# Binding the strands of a Moorella humiferrea PAS domain

A tryptophan sits on one of the strands that form this site on the PAS domain S-box protein of Moorella humiferrea. The starting design, an 82-residue minibinder, runs its own C-terminal strand past that tryptophan, pairing with target backbone on both sides while its helices rest alongside. All structures and changes in binding here are computed, and none has been confirmed by measurement.

Target: MGKTLHSWNKGAEEFFGYTAEEIIGRPLTLFFPPEGKDEADALLTRIAADEEPGNYDALRLAKDGRKVFVSITVSPVKNENRKILGASVIARDISDLRGSASNDRQAQLSWWI

Starting binder: PSEREIRILGYKTFFKQILSEKEVDEVIKKYDDKEEKKKFKKLYKKIKKAKDDDELIELLDEIFDLVSEFFGFLFAFIYFNQ

This is the structural model for those sequences.
């Protein structure tokens, strides 16, 4: 019953502060603030149901406790029999865009997902 | 399925469904360094032609590190353990 990380590129290492060796096999909830655990579970439930959450902005935790602002795109990963095996996550650092305050409408809804 | 097979599926899904050539091309257009664009295009062609899973996984690791370093894409794969 684990939902654990199995790939981690060099950009993710530098941005979040975890090496691939440190993070492979660890739970996704590591990157969520404690109050965001329900949002992590909801996200994974949607992926397991073959839903595409799409792109959204979110707040995550780096290894040193910094809260970092990222644009996240999540997609289901399936085998050839359409069985859901996991989730592919692309993130982009949007700290520069955060200074423009351009996401007020979406920030309150997606800030904690 | 083995961990390696799972990694290959995750990379193929990423490559096929999330990063289209158009979207990647638009990000690359912002980048002025011709040498890095040439390196990306060369890797991309090798990946499309690779038929050995060992070669493919190494090429995918290399290109995903390249895109993070120069284009700012962070990548992770989460496996749903049974």
């Amino acid at each position: 019953m684990g939902k654990t990380l199995h790939s981690w590129n060099k950009g993710a290492e530098e941005f979040f502060g975890y090496t691939a060796e440190e993070i492979i096999g660890r739970p996704l909830t590591l990157f969520f603030p404690p109050e965001g655990k329900d949002e992590a579970d909801a996200l994974l439930t949607r992926i397991a149901a073959d839903e595409e959450p799409g792109n959204y902005d979110a707040l995550r935790l780096a290894k040193d406790g910094r809260k970092v602002f990222v644009s996240i795109t999540v997609s289901p990963v399936k085998n050839e029999n359409r069985k859901i095996l996991g989730a592919s996550v692309i993130a982009r650092d949007i700290s520069d865009l955060r200074g423009s305050a351009s996401n007020d409408r979406q920030a309150q809804l997606s800030w904690w997902i | 399925p083995s961990e390696r097979e799972i990694r290959i599926l995750g990379y193929k899904t990423f490559f096929k469904q999330i990063l289209s050539e158009k979207e990647v091309d638009e990000v690359i257009k912002k980048y002025d360094d011709k040498e890095e664009k040439k390196k990306f295009k060369k890797l991309y062609k090798k990946i499309k032609k690779a038929k050995d899973d060992d070669e493919l996984i190494e090429l995918l690791d290399e290109i995903f590190d390249l895109v993070s370093e120069f284009f700012g894409f962070l990548f992770a794969f989460i496996y749903f353990n049974q």

Substitutions are always in the binder. Each variant is built on and compared with the baseline, the best design up to that point.

## The strand and the first helix

The first substitution is Ala76→Met. The alanine touches target Trp8 and pairs its backbone with target Val89. Carrying methionine, the binder is predicted to bind about like the baseline, so alanine stays. The longer side chain also reaches target Leu5, Phe16 and Val89, perhaps paying for that burial with lost flexibility.

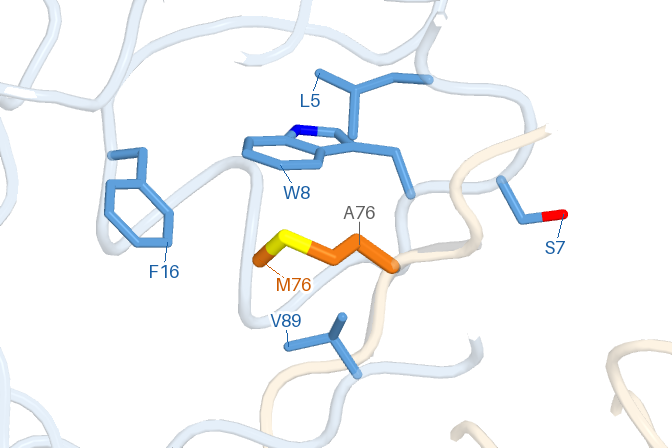
Ala76→Met near target Leu5, Trp8, Phe16 and Val89, with the old side chain gray, the new one orange and target residues blue. Here and below, any dashes link polar atoms that lie close in one sampled model; the text follows the consensus of the predictions, so the two can differ.

Next come Phe14→His, Phe77→Asn and Tyr79→Ala. On the target, Phe14 touches Ile90, Phe77 lies against His6, Val77, Gly86 and Ala87, and Tyr79 touches His6. The trio is predicted to bind tighter and becomes the baseline. His14 hydrogen-bonds to target Ser88 and Asn77 to target Ser7, while Ala79 keeps the His6 contact. Polar partners plausibly suit these serines, though the credit cannot yet be divided.

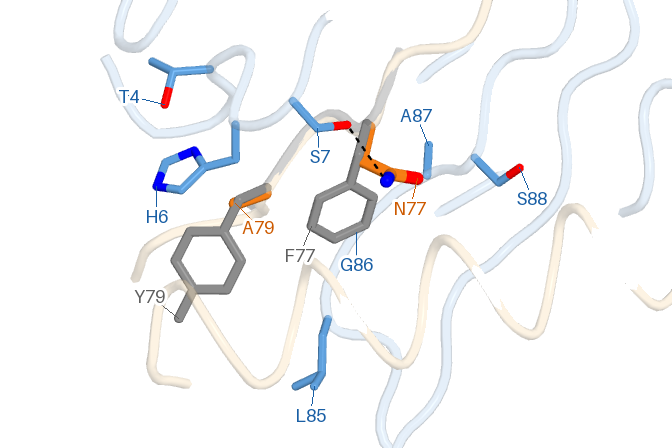
Phe77→Asn and Tyr79→Ala near target Thr4, His6, Ser7 and Ser88.

Here Gly10→Ala, Ile18→Leu and Ala79→Tyr are examined. Gly10 grazes target Val77 and Ser88, Ile18 touches target Trp112, and Ala79 pairs with target Thr4. Predicted binding is diminished. Ala10 still only grazes, Leu18 meets target Ile90, and Tyr79 pairs with target Leu85 instead of Thr4. The first helix also loses contacts with target Val77 and Leu85, suggesting a shift that no single substitution can be blamed for.

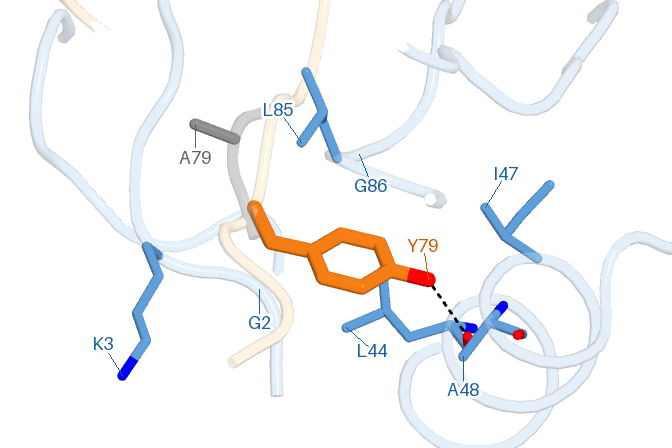
Ala79→Tyr near target Gly2, Lys3, Leu85 and Gly86.

## Helix contacts beside the strand

Pro1→Asn, Glu5→Met and Leu9→Arg replace residues that rest on target Leu85 (Pro1 and Glu5) and Asn79 (Leu9). Carrying these, the binder is expected to bind far worse. No reliable bound arrangement emerges, so there are no new contacts to explain the loss.

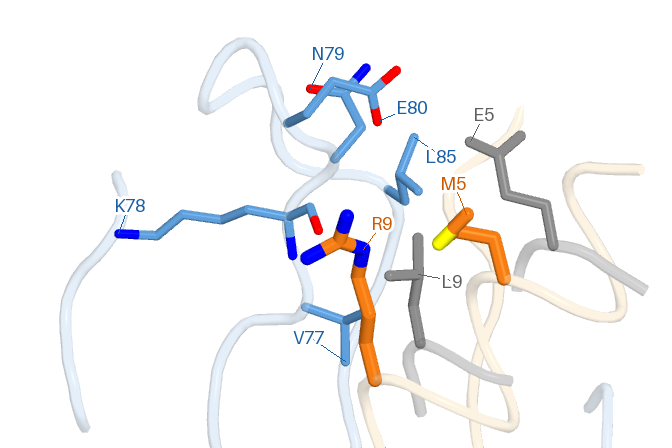
Leu9→Arg and Glu5→Met near target Lys78, Asn79 and Leu85.

Another variant combines Pro1→Asn and Leu9→Gln, again at target Leu85 and Asn79, with Ser68→Asn, whose serine hydrogen-bonds to target Asn9. This one is probably looser than the baseline, by prediction. Gln9 touches target Asn79 and Leu85, but Asn1 finds no lasting partner and Asn68 only brushes the target. The lost proline contact and serine bond could both contribute.

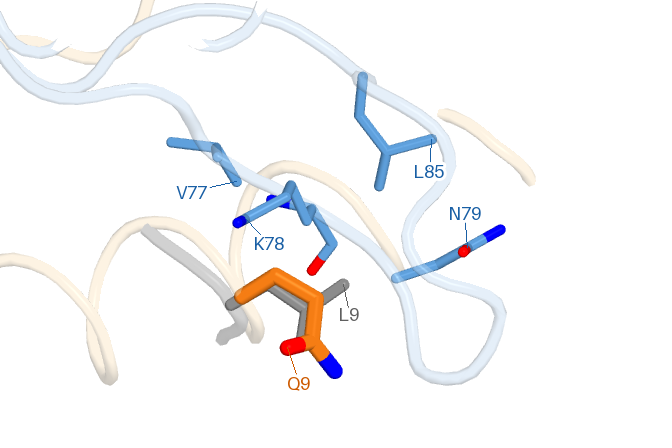
Leu9→Gln near target Val77, Asn79 and Leu85.

Now take Glu26→Leu, Lys30→Glu and Ser68→Asp. Glu26 skims target Trp111, Lys30 lies against it, and Ser68 bonds to target Asn9. Computed binding is greatly diminished, and the binder cannot be placed with confidence. Lysine offers an indole ring a long aliphatic chain and a positive charge, so glutamate may suit it poorly, but no contacts are available to check this.

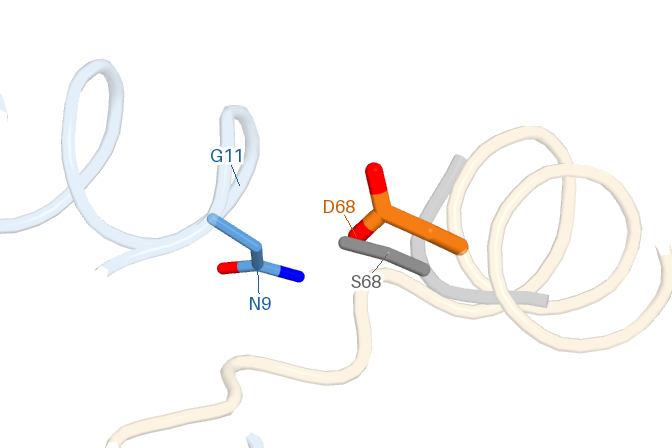
Ser68→Asp near target Asn9 and Gly11.

## The two ends of the strand

Phe80→Ile changes a residue enclosed by target Lys3, Leu44, Ile47, Ala48, Ile84, Leu85 and Gly86. With isoleucine, the binder is predicted to bind worse. Backbone pairing survives, but side-chain contact shrinks to target Leu44, Ile47 and Gly86. The shorter, branched residue apparently underfills this largely hydrophobic pocket.

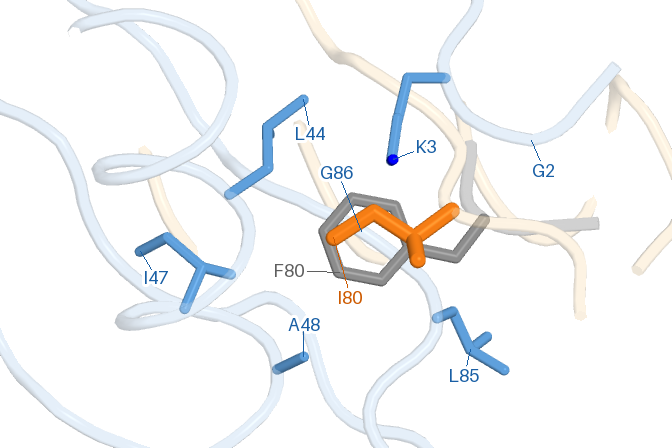
Phe80→Ile near target Leu44, Ile47, Ala48 and Leu85.

Consider Val27→Ala, Leu74→Met and Asn81→Tyr. On the target, Val27 touches Trp111, Leu74 nestles among Gly11, Ala12, Phe15, Phe16 and Ala91, and Asn81 pairs with Gly2. The set is flagged as likely looser in the models. Ala27 keeps its contact, Met74 extends to target Arg92 and Asp93, and Tyr81 touches target Lys3 and Thr4. These contacts do not explain the decline.

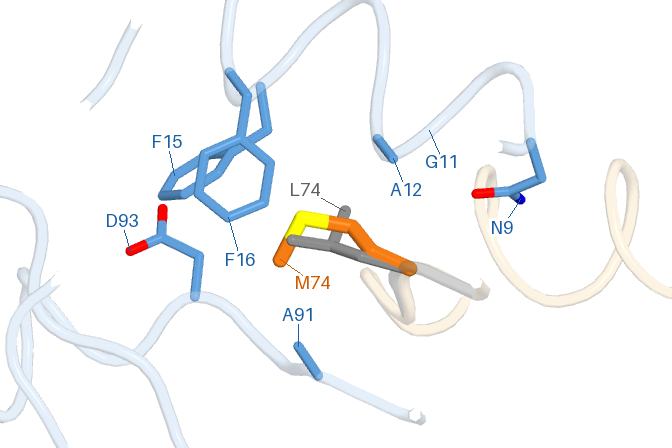
Leu74→Met near target Ala12, Phe15, Ala91 and Asp93.

## The tryptophan pair and the middle of the strand

Here the substitution is Phe71→Leu, in the fourth helix, where the ring touches target Trp111 and Trp112. Predicted binding is greatly enhanced, and this becomes the baseline. Leu71 touches only Trp111. Elsewhere, binder Glu3 gains a backbone hydrogen bond to target His6, and binder Thr13 and Ile18 meet target Val77 and Ile90. The smaller hydrophobe may let the helices settle better against the target.

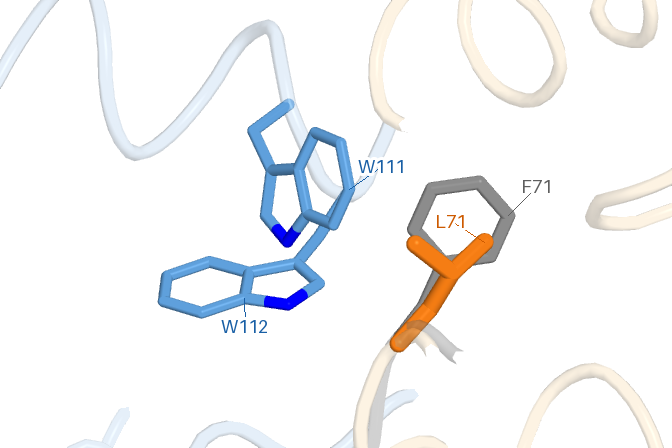
Phe71→Leu beside target Trp111 and Trp112.

Asn77→Phe restores the starting residue where asparagine pairs with target His6 and Ser7 and bonds to Ser7 through its side chain. Carrying it, the binder is predicted to bind far worse. The ring touches target His6, Val77, Gly86 and Ala87, but the Ser7 bonds vanish. This isolates position 77 and suggests that hydrogen bonding matters more here than hydrophobic bulk.

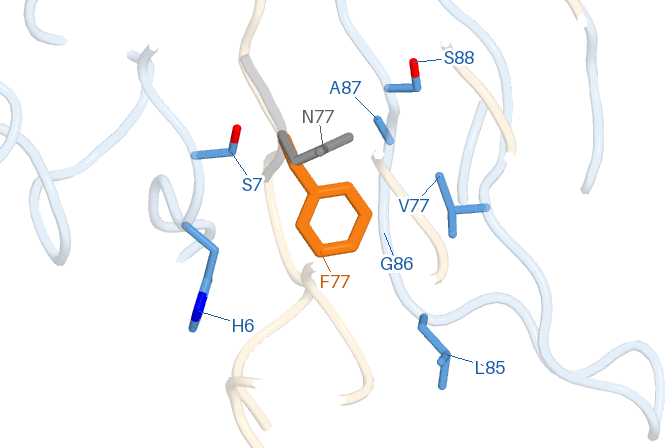
Asn77→Phe near target His6, Ser7, Val77 and Ala87.

## Around the start of the strand

Leu9→Tyr, Leu74→Ala and Ala76→Met come together. The old residues touch, respectively, target Asn79, the pocket around target Phe15, and target Trp8. The prediction is much looser binding. Tyr9 hydrogen-bonds to target Glu80 and Met76 reaches target Leu5 and Phe31, but Ala74 loses side-chain contact with target Gly11 and Ala91. A partly emptied pocket is a plausible cause.

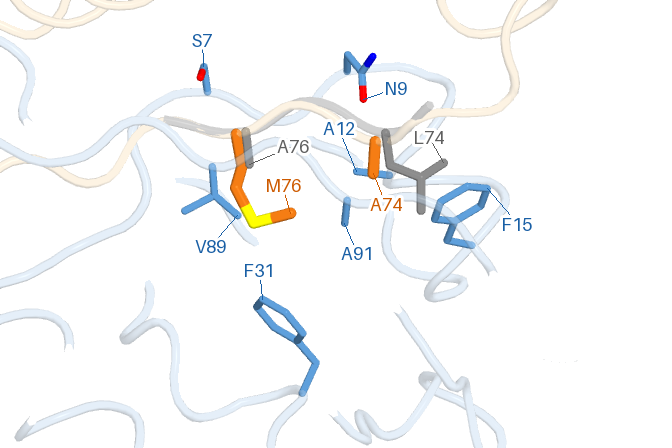
Leu74→Ala and Ala76→Met near target Ala12, Phe15, Phe31 and Ala91.

Here Leu74→Ala and Ala76→Met, at the same Phe15 and Trp8 sites, join Gly10→Ala, where glycine skirts target Val77 and Ser88. Computed binding drops sharply. Ala74 again touches only target Ala12 and Phe15, Met76 spreads to target Phe16 and Phe31, and Ala10 adds nothing. Since Met76 alone was neutral in the starting design, the two new alanines are likelier suspects.

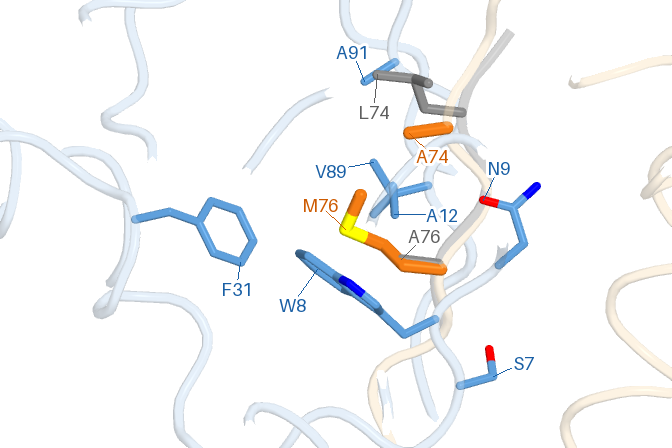
Leu74→Ala and Ala76→Met near target Trp8, Ala12, Phe31 and Val89.

Ser68→Glu, Leu74→Phe and Asn77→His replace the partners of target Asn9, the Phe15 pocket and Ser7. With these, the binder is expected to bind far worse. Yet Glu68 bonds to target Asn9 and Gly11, Phe74 reaches target Arg92 and Asp93, and His77 retains the Ser7 bonds. Binder Glu3 and Asp65 lose bonds to target His6 and Asn9, so the combined bulk may displace neighbours.

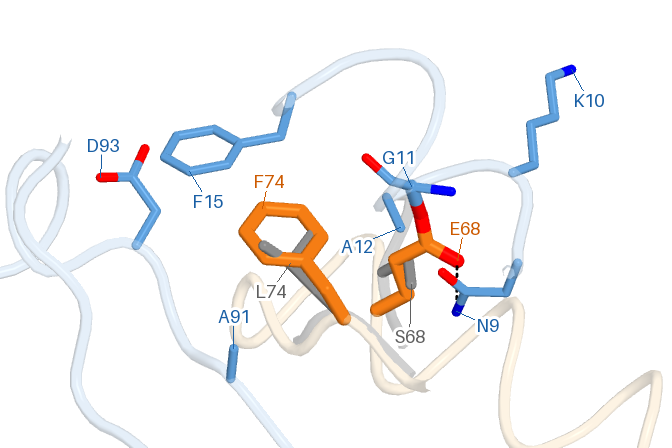
Leu74→Phe and Ser68→Glu near target Asn9, Gly11, Phe15 and Asp93.

Then there are Gln17→Ser, Phe73→Tyr and Leu74→Ser. On the target, Gln17 bonds to Ser75 and touches Ile90, Phe73 touches Ile90 and the tryptophan pair, and Leu74 sits against Phe15. The variant is predicted to be much looser. Ser17 makes no lasting contact, and Tyr73 trades the tryptophans for target Arg92. Ser74 bonds to the backbone of target Gly11 but leaves Phe15, probably a poor exchange for hydrophobic burial.

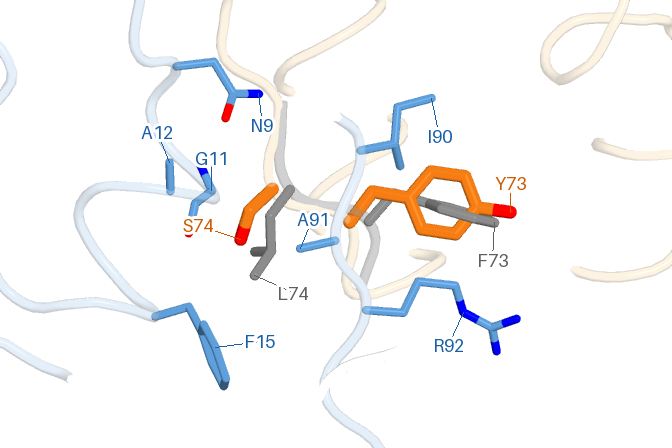
Leu74→Ser and Phe73→Tyr near target Gly11, Phe15, Ile90 and Arg92.

## The Leu44 pocket and the Val77 surface

Here Phe80→Ile is examined with Leu71 present, where the ring fills its pocket and also touches target Ala87. Predicted binding is diminished. Isoleucine again touches only target Leu44, Ile47 and Gly86. The same result on two baselines supports a need for the larger ring.

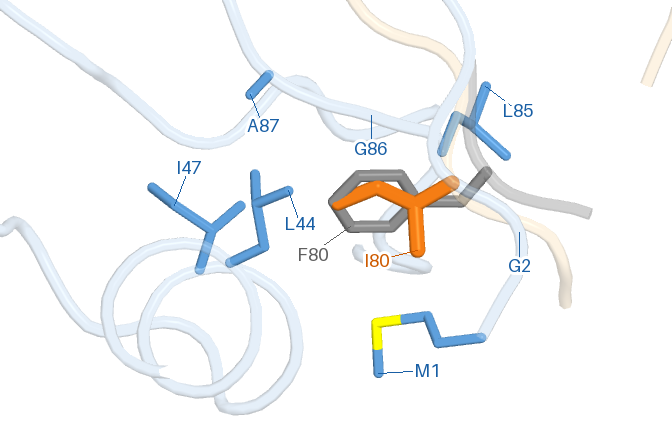
Phe80→Ile near target Leu44, Ile47, Gly86 and Ala87.

Gly10→Ala is tried alone, where glycine lies just off target Val77 and Ser88. Carrying it, the binder is predicted to bind far worse. Alanine gains no real contact, while binder Glu5 and Thr13 lose target Leu85 and Val77, and binder Asp65 loses its bond to target Asn9. Even a methyl group may disturb how the helix sits, which could also contribute to the earlier Ala10 losses.

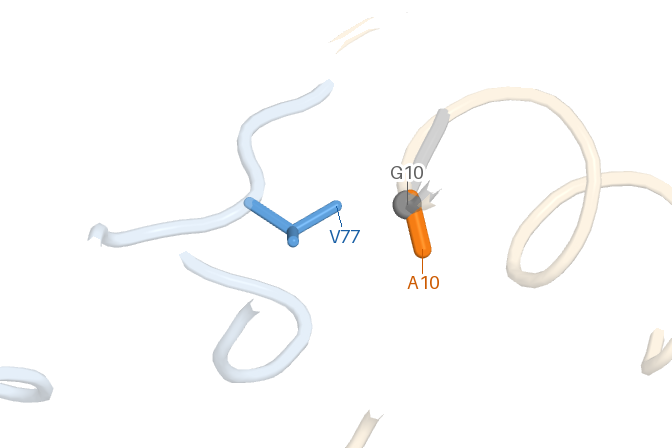
Gly10→Ala beside target Val77.

## The whole interface

The best design carries Phe14→His, Phe71→Leu, Phe77→Asn and Tyr79→Ala. It is predicted to bind far better than the start, with a confidently modelled interface.

Final binder: PSEREIRILGYKTHFKQILSEKEVDEVIKKYDDKEEKKKFKKLYKKIKKAKDDDELIELLDEIFDLVSEFLGFLFANIAFNQ

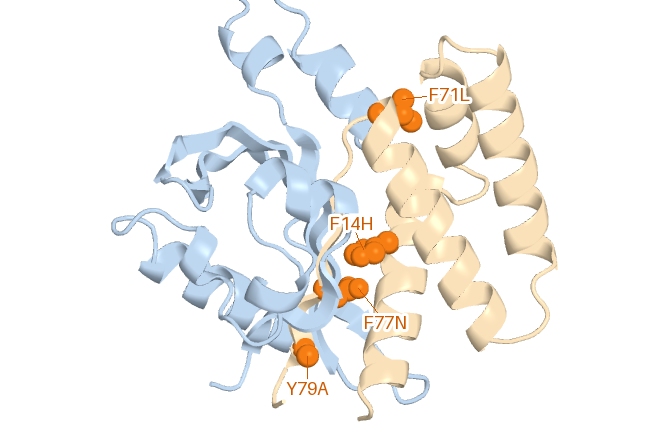
The final complex, with the target pale blue, the binder pale orange and side chains that differ from the start as orange spheres.

The predictions favor a binder strand, positions 74 to 81, paired with target backbone on both sides. It wants phenylalanine at 80 for the target's Leu44 and Ile47 pocket, and asparagine at 77 for target Ser7. Leucine at 74 appears well matched to the target's Phe15 pocket, although its replacements always came with other substitutions. Alanine suffices at 76.

In the helices, the predictions favor glycine at 10 and leucine over phenylalanine at 71, beside target Trp111. Histidine at 14 for target Ser88, serine at 68 for target Asn9 and alanine at 79 in the strand are worth keeping, on evidence from combined substitutions only. Avoid a methyl at 10, a phenyl ring at 77 and isoleucine at 80, and do not assume that a larger side chain with more contacts will improve predicted binding.